# Editing a minibinder against a DUF1703 protein

The target is a DUF1703-containing protein from Desulfobacterales.

Target sequence: MVQGFLLAYLNVSDYYITQSESEMNKGYSDIYMEPFIAKYPDLKYAYLIELKYITRNDYSEAIQKQQIKDAKKQLDQYEKSDRVKNTLAHTQLKKIVLVYKGWELTYCEEYP

Starting binder: NNSEEDDEERARRALRAIERNIQAVVRRALRRGASDDELHRILLRVVPRIVSDALRAVEHGEDLSILDEIYINN

Folding the sequences together gives this model.
């Protein structure tokens, strides 16, 4: 169920060719919003998004802080991948971390 | 296994509701000439809330059409 919601989240517009790698057993999903430069050459931004889902039963502020730290490490590594480097073109990459406590959004920040 | 199929159908309805609400918000912004910076704000502020509202509706057995009242009907 959560994985299906994450996939729908990816359909923001036709400005992007969106791909995800999902580890839903562990409650996270990596999303790269690749800019569709061939069709929209003036796009300014591309996006890497890490979504962490924590069940209400497992949630604590300490777990959330660790998940945010891990998410940033994962996105910093993904930023260096061939897929991102070969498709970023002139855009500025934005890195975003989201945390859900069950259905509640408890963290949503871009970084650095 | 009617309960498993009911859960799957509810999830599919939730996915359709999320998608149409995101598309409506983005399409409306594009019609008014939204910049890339405005779309960036939509991704950070609006899209995560649409997902949260849909997840809550599914968890609580609420009607997903409530999202349409919030995000499609202004």
């Amino acid at each position: 169920m959560v994985q299906g919601f994450l996939l729908a989240y990816l359909n923001v517009s036709d400005y992007y060719i969106t791909q995800s790698e999902s580890e839903m057993n562990k409650g996270y999903s990596d999303i790269y919003m690749e800019p569709f430069i061939a069709k929209y050459p003036d796009l300014k931004y591309a996006y890497l998004i890490e979504l962490k889902y924590i069940t209400r039963n497992d949630y604590s502020e300490a777990i959330q802080k660790q998940q945010i730290k891990d998410a940033k490490k994962q996105l910093d590594q993904y930023e260096k991948s061939d897929r991102v480097k070969n498709t970023l073109a002139h855009t500025q990459l934005k890195k975003i971390v989201l945390v859900y406590k069950g259905w509640e959004l408890t963290y949503c920040e871009e970084y650095p | 296994n009617n309960s498993e199929e009911d859960d799957e159908e509810r999830a599919r309805r939730a996915l359709r509701a999320i998608e149409r609400n995101i598309q409506a918000v983005v399409r409306r912004a594009l019609r008014r000439g939204a910049s890339d910076d405005e779309l960036h704000r939509i991704l950070l502020r609006v899209v995560p809330r649409i997902v949260s509202d849909a997840l809550r509706a599914v968890e609580h057995g609420e009607d997903l059409s409530i999202l349409d009242e919030i995000y499609i009907n202004n």

All structures and outcomes here are a model's predictions, plausible but untested by experiment.

## Step 1: I18M + S52I

In the starting binder, the first reference, I18 on helix 1 rests against target A8, and S52 on helix 2 hydrogen-bonds to the backbone of target W103. The edited design is a poorer predicted binder and cannot be placed reliably on the target. Losing the serine hydroxyl may be responsible, but so may the methionine.

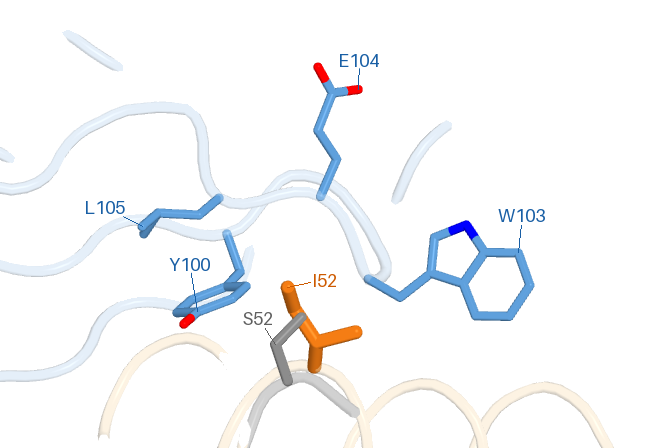
S52I near target Y100, W103 and L105, with the old side chain gray, the new one orange and target residues blue. Each close-up shows one of several predicted models, with close polar atoms joined by dashes; the description keeps to bonds found in a majority of the models.

## Step 2: A11M + L44I

A11 on helix 1 grazes target F5, while L44 on helix 2 lies against target I96. The pair is predicted to be neutral and is not kept. The methionine reaches target M1 and the isoleucine still meets I96, which seems to accept either aliphatic shape.

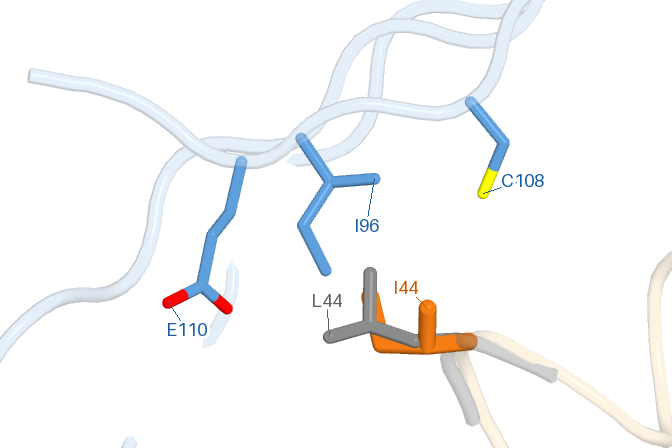
L44I beside target I96, C108 and E110.

## Step 3: H40W

H40 on helix 2 hydrogen-bonds to target Y47 and E110 and packs against Y47 and K94. Predicted binding is essentially unchanged with tryptophan. In a shifted pose, the larger ring keeps the bond to target E110 and adds contact with I96, perhaps offsetting the lost bond to Y47.

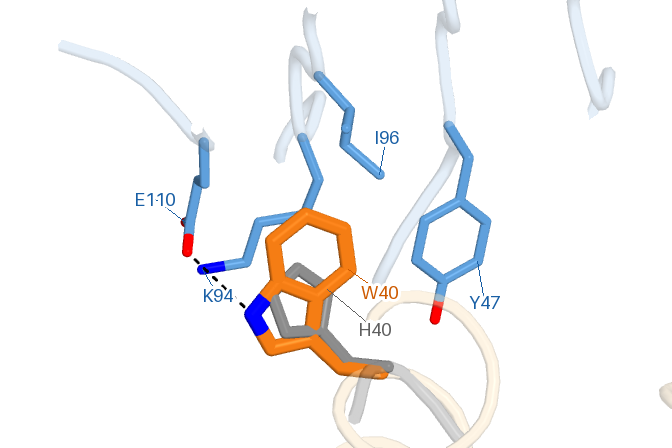
H40W among target Y47, K94, I96 and E110.

## Step 4: L15I + L55M

L15 on helix 1 covers target G4 and F5, and L55 on helix 2 leans on target W103. The result is a poorer predicted binder, with no dependable pose. Both replacements are hydrophobic, so shape may matter at one or both sites.

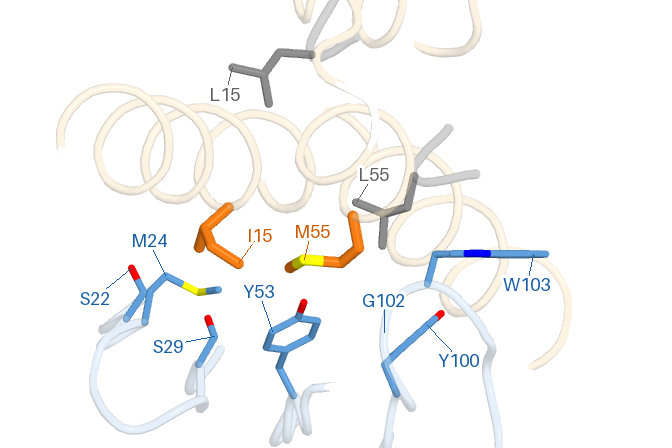
L15I and L55M with target S22, M24, Y53, Y100 and W103.

## Step 5: L55Q

Here L55, the leucine against target W103, changes alone. Glutamine is predicted to be deleterious, and the binder's placement becomes uncertain. A polar amide probably substitutes badly for a hydrocarbon against the indole ring.

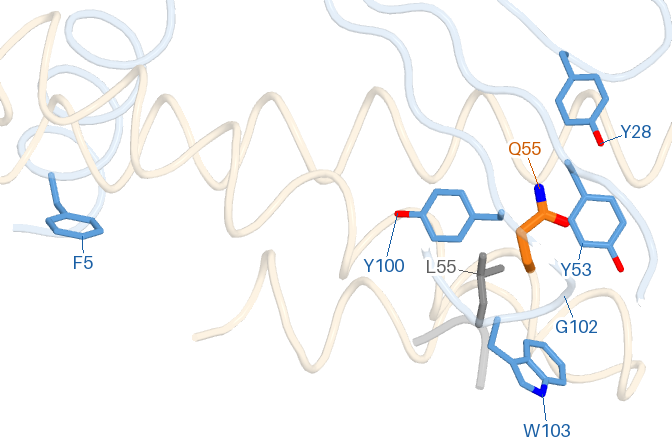
L55Q near target Y53, Y100 and W103.

## Step 6: S52W + R56I

Both helix 2 residues engage target W103, S52 by bonding to its backbone and R56 by packing. Replacing them gives a poorer predicted binder without a trustworthy pose. As in step 1, the serine hydroxyl disappears, a possible common cause that neither step isolates.

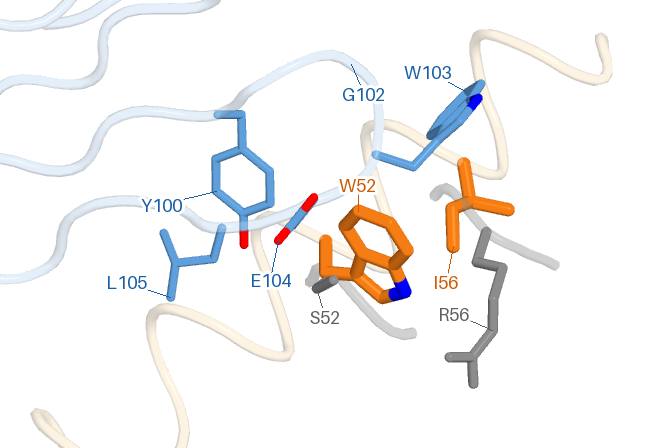
S52W and R56I near target Y100, W103 and L105.

## Step 7: A11I

A11, in faint contact with target F5, becomes isoleucine. The edit is predicted to be neutral, leaving the starting design as the reference. The binder adopts a different pose in which I11 has no consistent partner, so the added bulk appears to go unused.

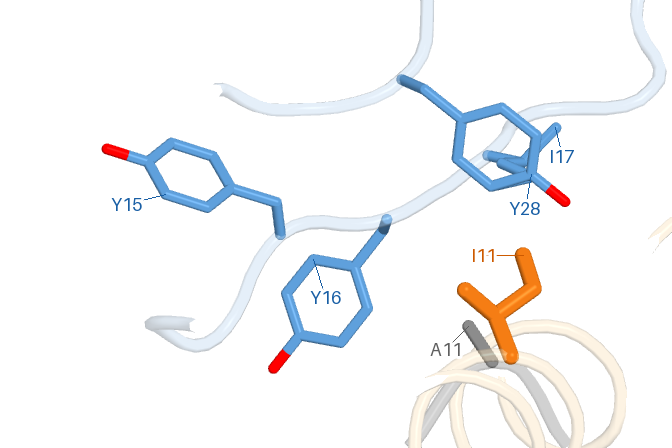
A11I with target Y15, Y16, I17 and Y28, the old binder superposed on the new pose.

## Step 8: L44M + H60E

On helix 2, L44 contacts target I96 and H60 contacts target W103. This design is a far better predicted binder and becomes the reference, carrying both edits forward.

M44 stays on target I96, while E60 only brushes W103. The pose shifts: binder L15 gains target S20 and I31, and binder I22 gains target M33, although some contacts go, including the bond from binder H40 to target Y47. Better seating of helix 1 on the target's strands may explain the gain, which cannot be assigned to either edit alone.

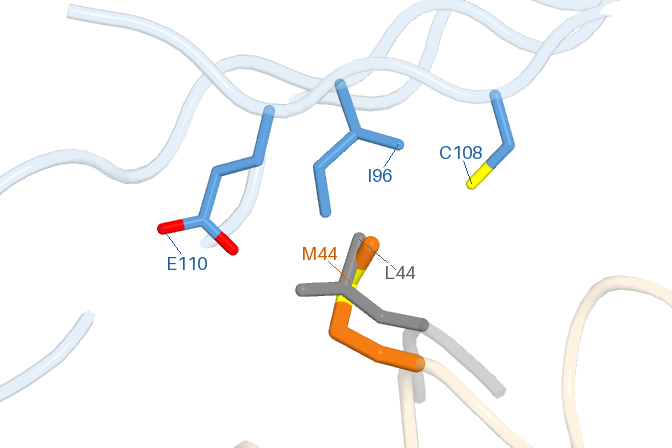
L44M beside target I96, C108 and E110.

## Step 9: S3D

S3, in the binder's N-terminal loop, has no lasting contact with the target. Aspartate makes no appreciable difference to predicted binding. It finds no partner either, which probably explains why the charge is tolerated.

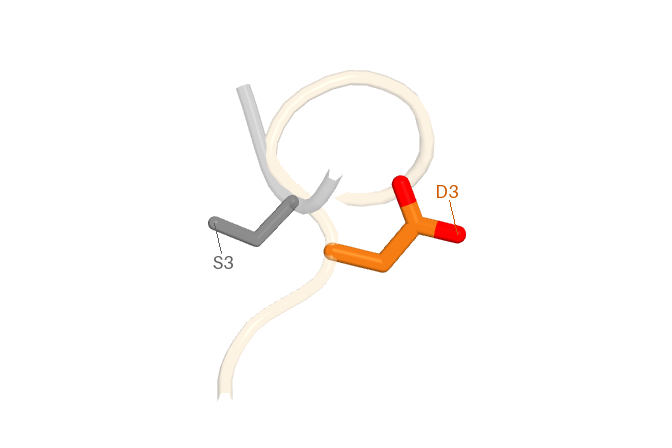
S3D, with no target residue close enough to draw.

## Step 10: R16D + A57L

R16 on helix 1 touches target L6, whereas A57 on helix 2 makes no regular contact. Together the edits are predicted to be strongly deleterious. Neither new residue engages the target, binder R27 loses its salt bridge to target D14, and binder R31 leaves target Y15. Either the charge reversal or the larger leucine could be disturbing helix 1.

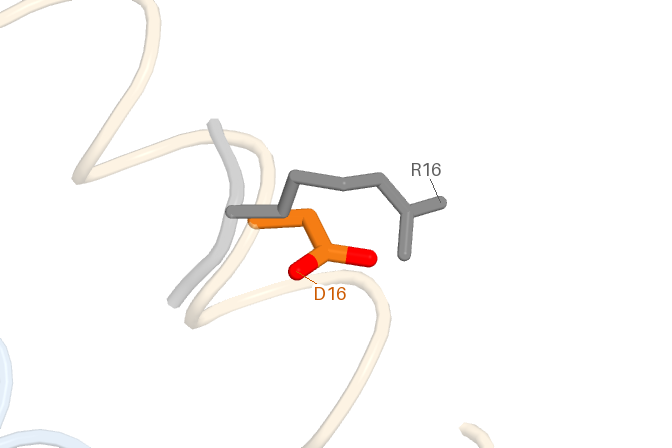
R16D, with the old binder superposed on the new pose.

## Step 11: D36S

D36, early in helix 2, sits against target L43, K44 and Y45 and bonds to the K44 backbone. The serine variant is a comparable predicted binder. It bonds to the backbone of both target D42 and K44, suggesting that this loop needs a polar partner more than a charge.

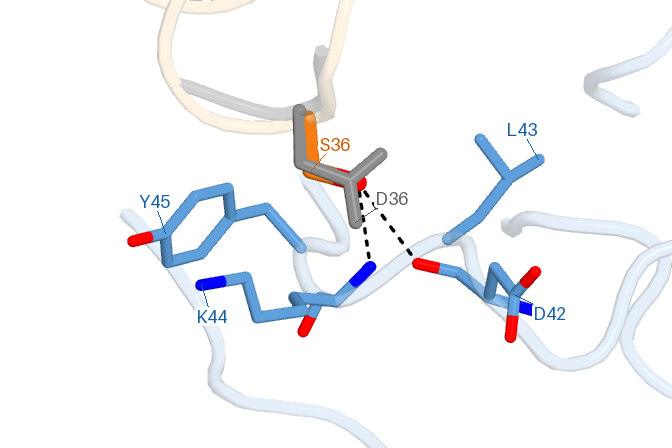
D36S beside target D42, L43, K44 and Y45.

## Step 12: E19R + V47I

E19 on helix 1 hydrogen-bonds to target S20, and V47 on helix 2 skims target I49, L98 and Y100. The predicted effect is neutral. Arginine bonds instead to the backbone of target D30, and isoleucine packs against target I49, while binder L15 loses target S20. Gains and losses may simply cancel.

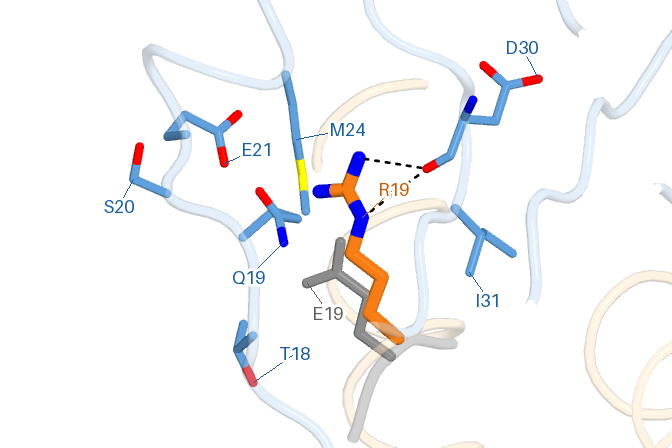
E19R near target S20, E21, D30 and I31.

## Step 13: E8W

E8, early in helix 1, lies against target M24. Tryptophan here makes a much poorer predicted binder. Its ring settles on target F5 and the pose shifts, separating binder L15 from target S20 and I31 and breaking the bond from binder Q23 to target T18. The edit seems to undo part of the seating gained in step 8.

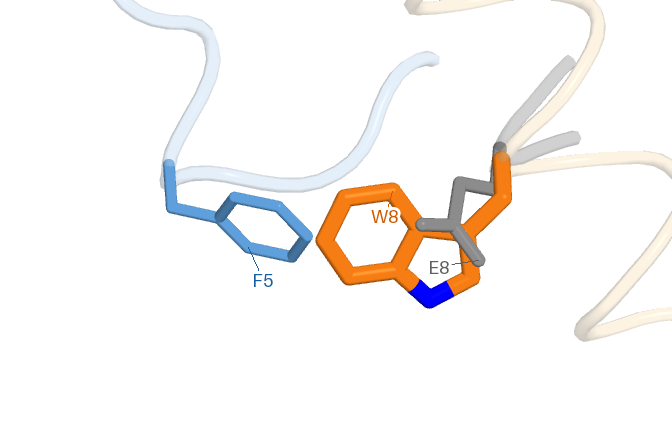
E8W with target F5, the old binder superposed on the new pose.

## Step 14: H40T

In the current reference, H40 contacts target Y47 and K94 and bonds to E110. Threonine is predicted to be neutral. It trades the bond to target E110 for one to Y47. Together with step 3, this suggests that size matters little here for side chains that can both pack and hydrogen-bond.

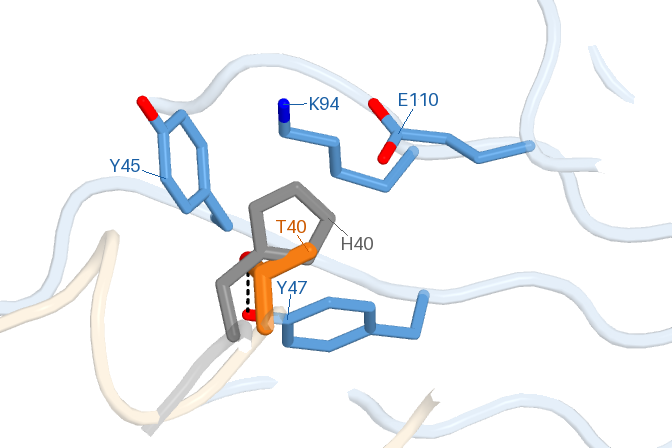
H40T among target Y45, Y47, K94 and E110.

## Step 15: E8V + Q23R

On helix 1, E8 meets target M24, and Q23 bonds to target T18 and the Y16 backbone. The combination is predicted to be highly deleterious. Valine finds no stable partner and arginine hardly reaches target N11. As the pose moves, binder L15 and I22 lose their contacts with target S20, I31 and M33. Both replacements of E8 thus accompany a shifted pose, although Q23R may contribute here.

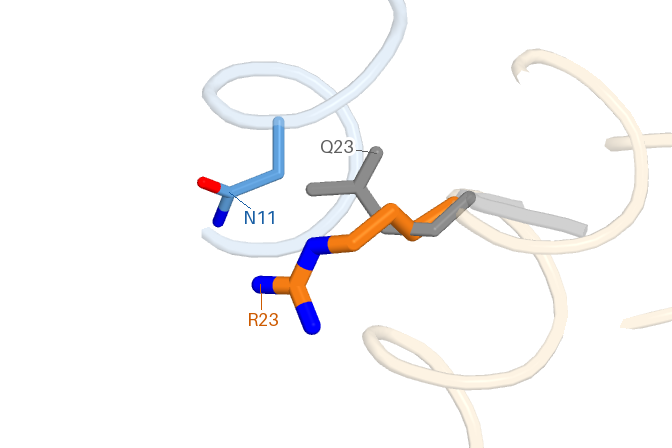
Q23R with target N11, the old binder superposed on the new pose.

## Step 16: E4D

E4 lies in the binder's N-terminal loop, without a persistent target contact. Shortening it leaves predicted binding about level. Aspartate keeps the charge and also stays unengaged, so the interface probably feels little change.

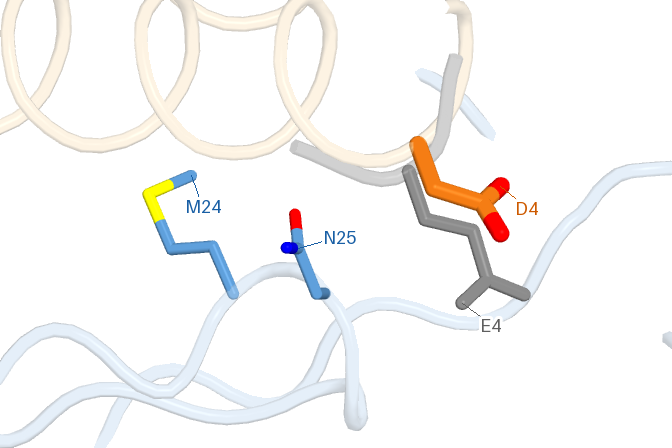
E4D near target M24 and N25.

## Step 17: A11F

In the reference from step 8, A11 only just reaches target S22. Phenylalanine is predicted to be beneficial, and this design becomes the reference. The ring packs against target M24 and Y53, while binder L15 gains target S22 and binder E19 bonds to the backbone of target S20. It probably fills space that alanine leaves open. The neutral methionine and isoleucine at this position belong to designs with other poses, so they do not show whether a ring is required.

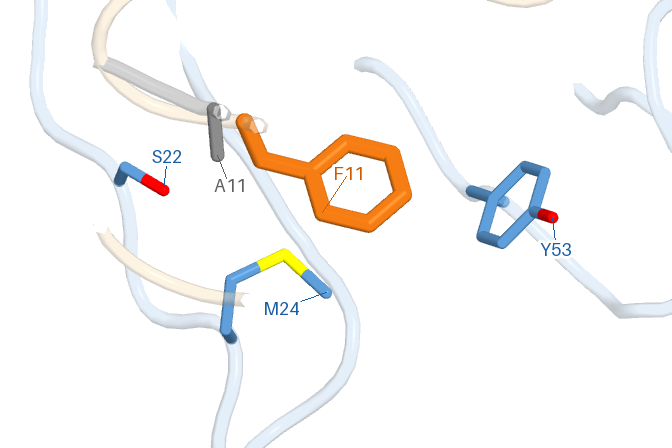
A11F beside target S22, M24 and Y53.

## The design with A11F + L44M + H60E

The best design overall carries these three edits and is a far better predicted binder than the start, with a confidently modelled interface.

Final binder: NNSEEDDEERFRRALRAIERNIQAVVRRALRRGASDDELHRILMRVVPRIVSDALRAVEEGEDLSILDEIYINN

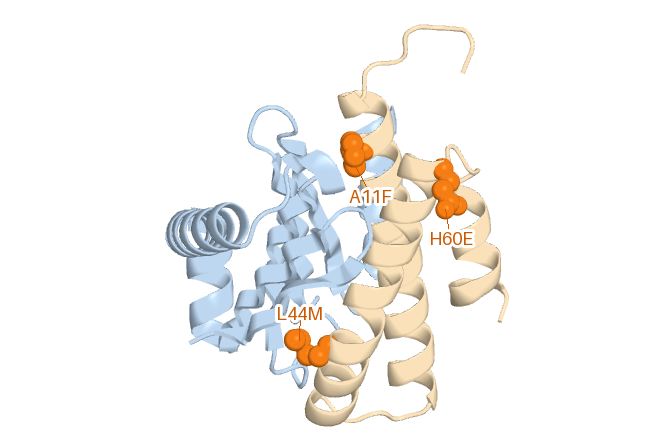
The final complex, with the target pale blue, the binder pale orange and the side chains from A11F, L44M and H60E as orange spheres.

## What the target wants from a binder

The predictions favor two helices laid on the target's strands. Helix 1 supplies hydrophobic side chains: F11 against target M24 and Y53, L15 against target S20, S22 and I31, and I22 against target M33. Polar contacts border these, including binder Q23 to the target Y16 backbone and binder R27 to target D14.

Helix 2 offers nonpolar M44 to target I96, P48 to target L98 and L105, and L55 to the target's aromatic Y53, Y100 and W103, with the small, polar S52 bonding to the W103 backbone. M44 and E60 are favored as a pair. Binder positions 36 and 40 accept other hydrogen-bonding side chains, and positions 3 and 4 accept aspartate, without predicted gain.

The predictions argue against glutamine at binder position 55 and tryptophan in place of E8. They also favor keeping binder S52, R16 and Q23, though less certainly, because those residues change only alongside other edits.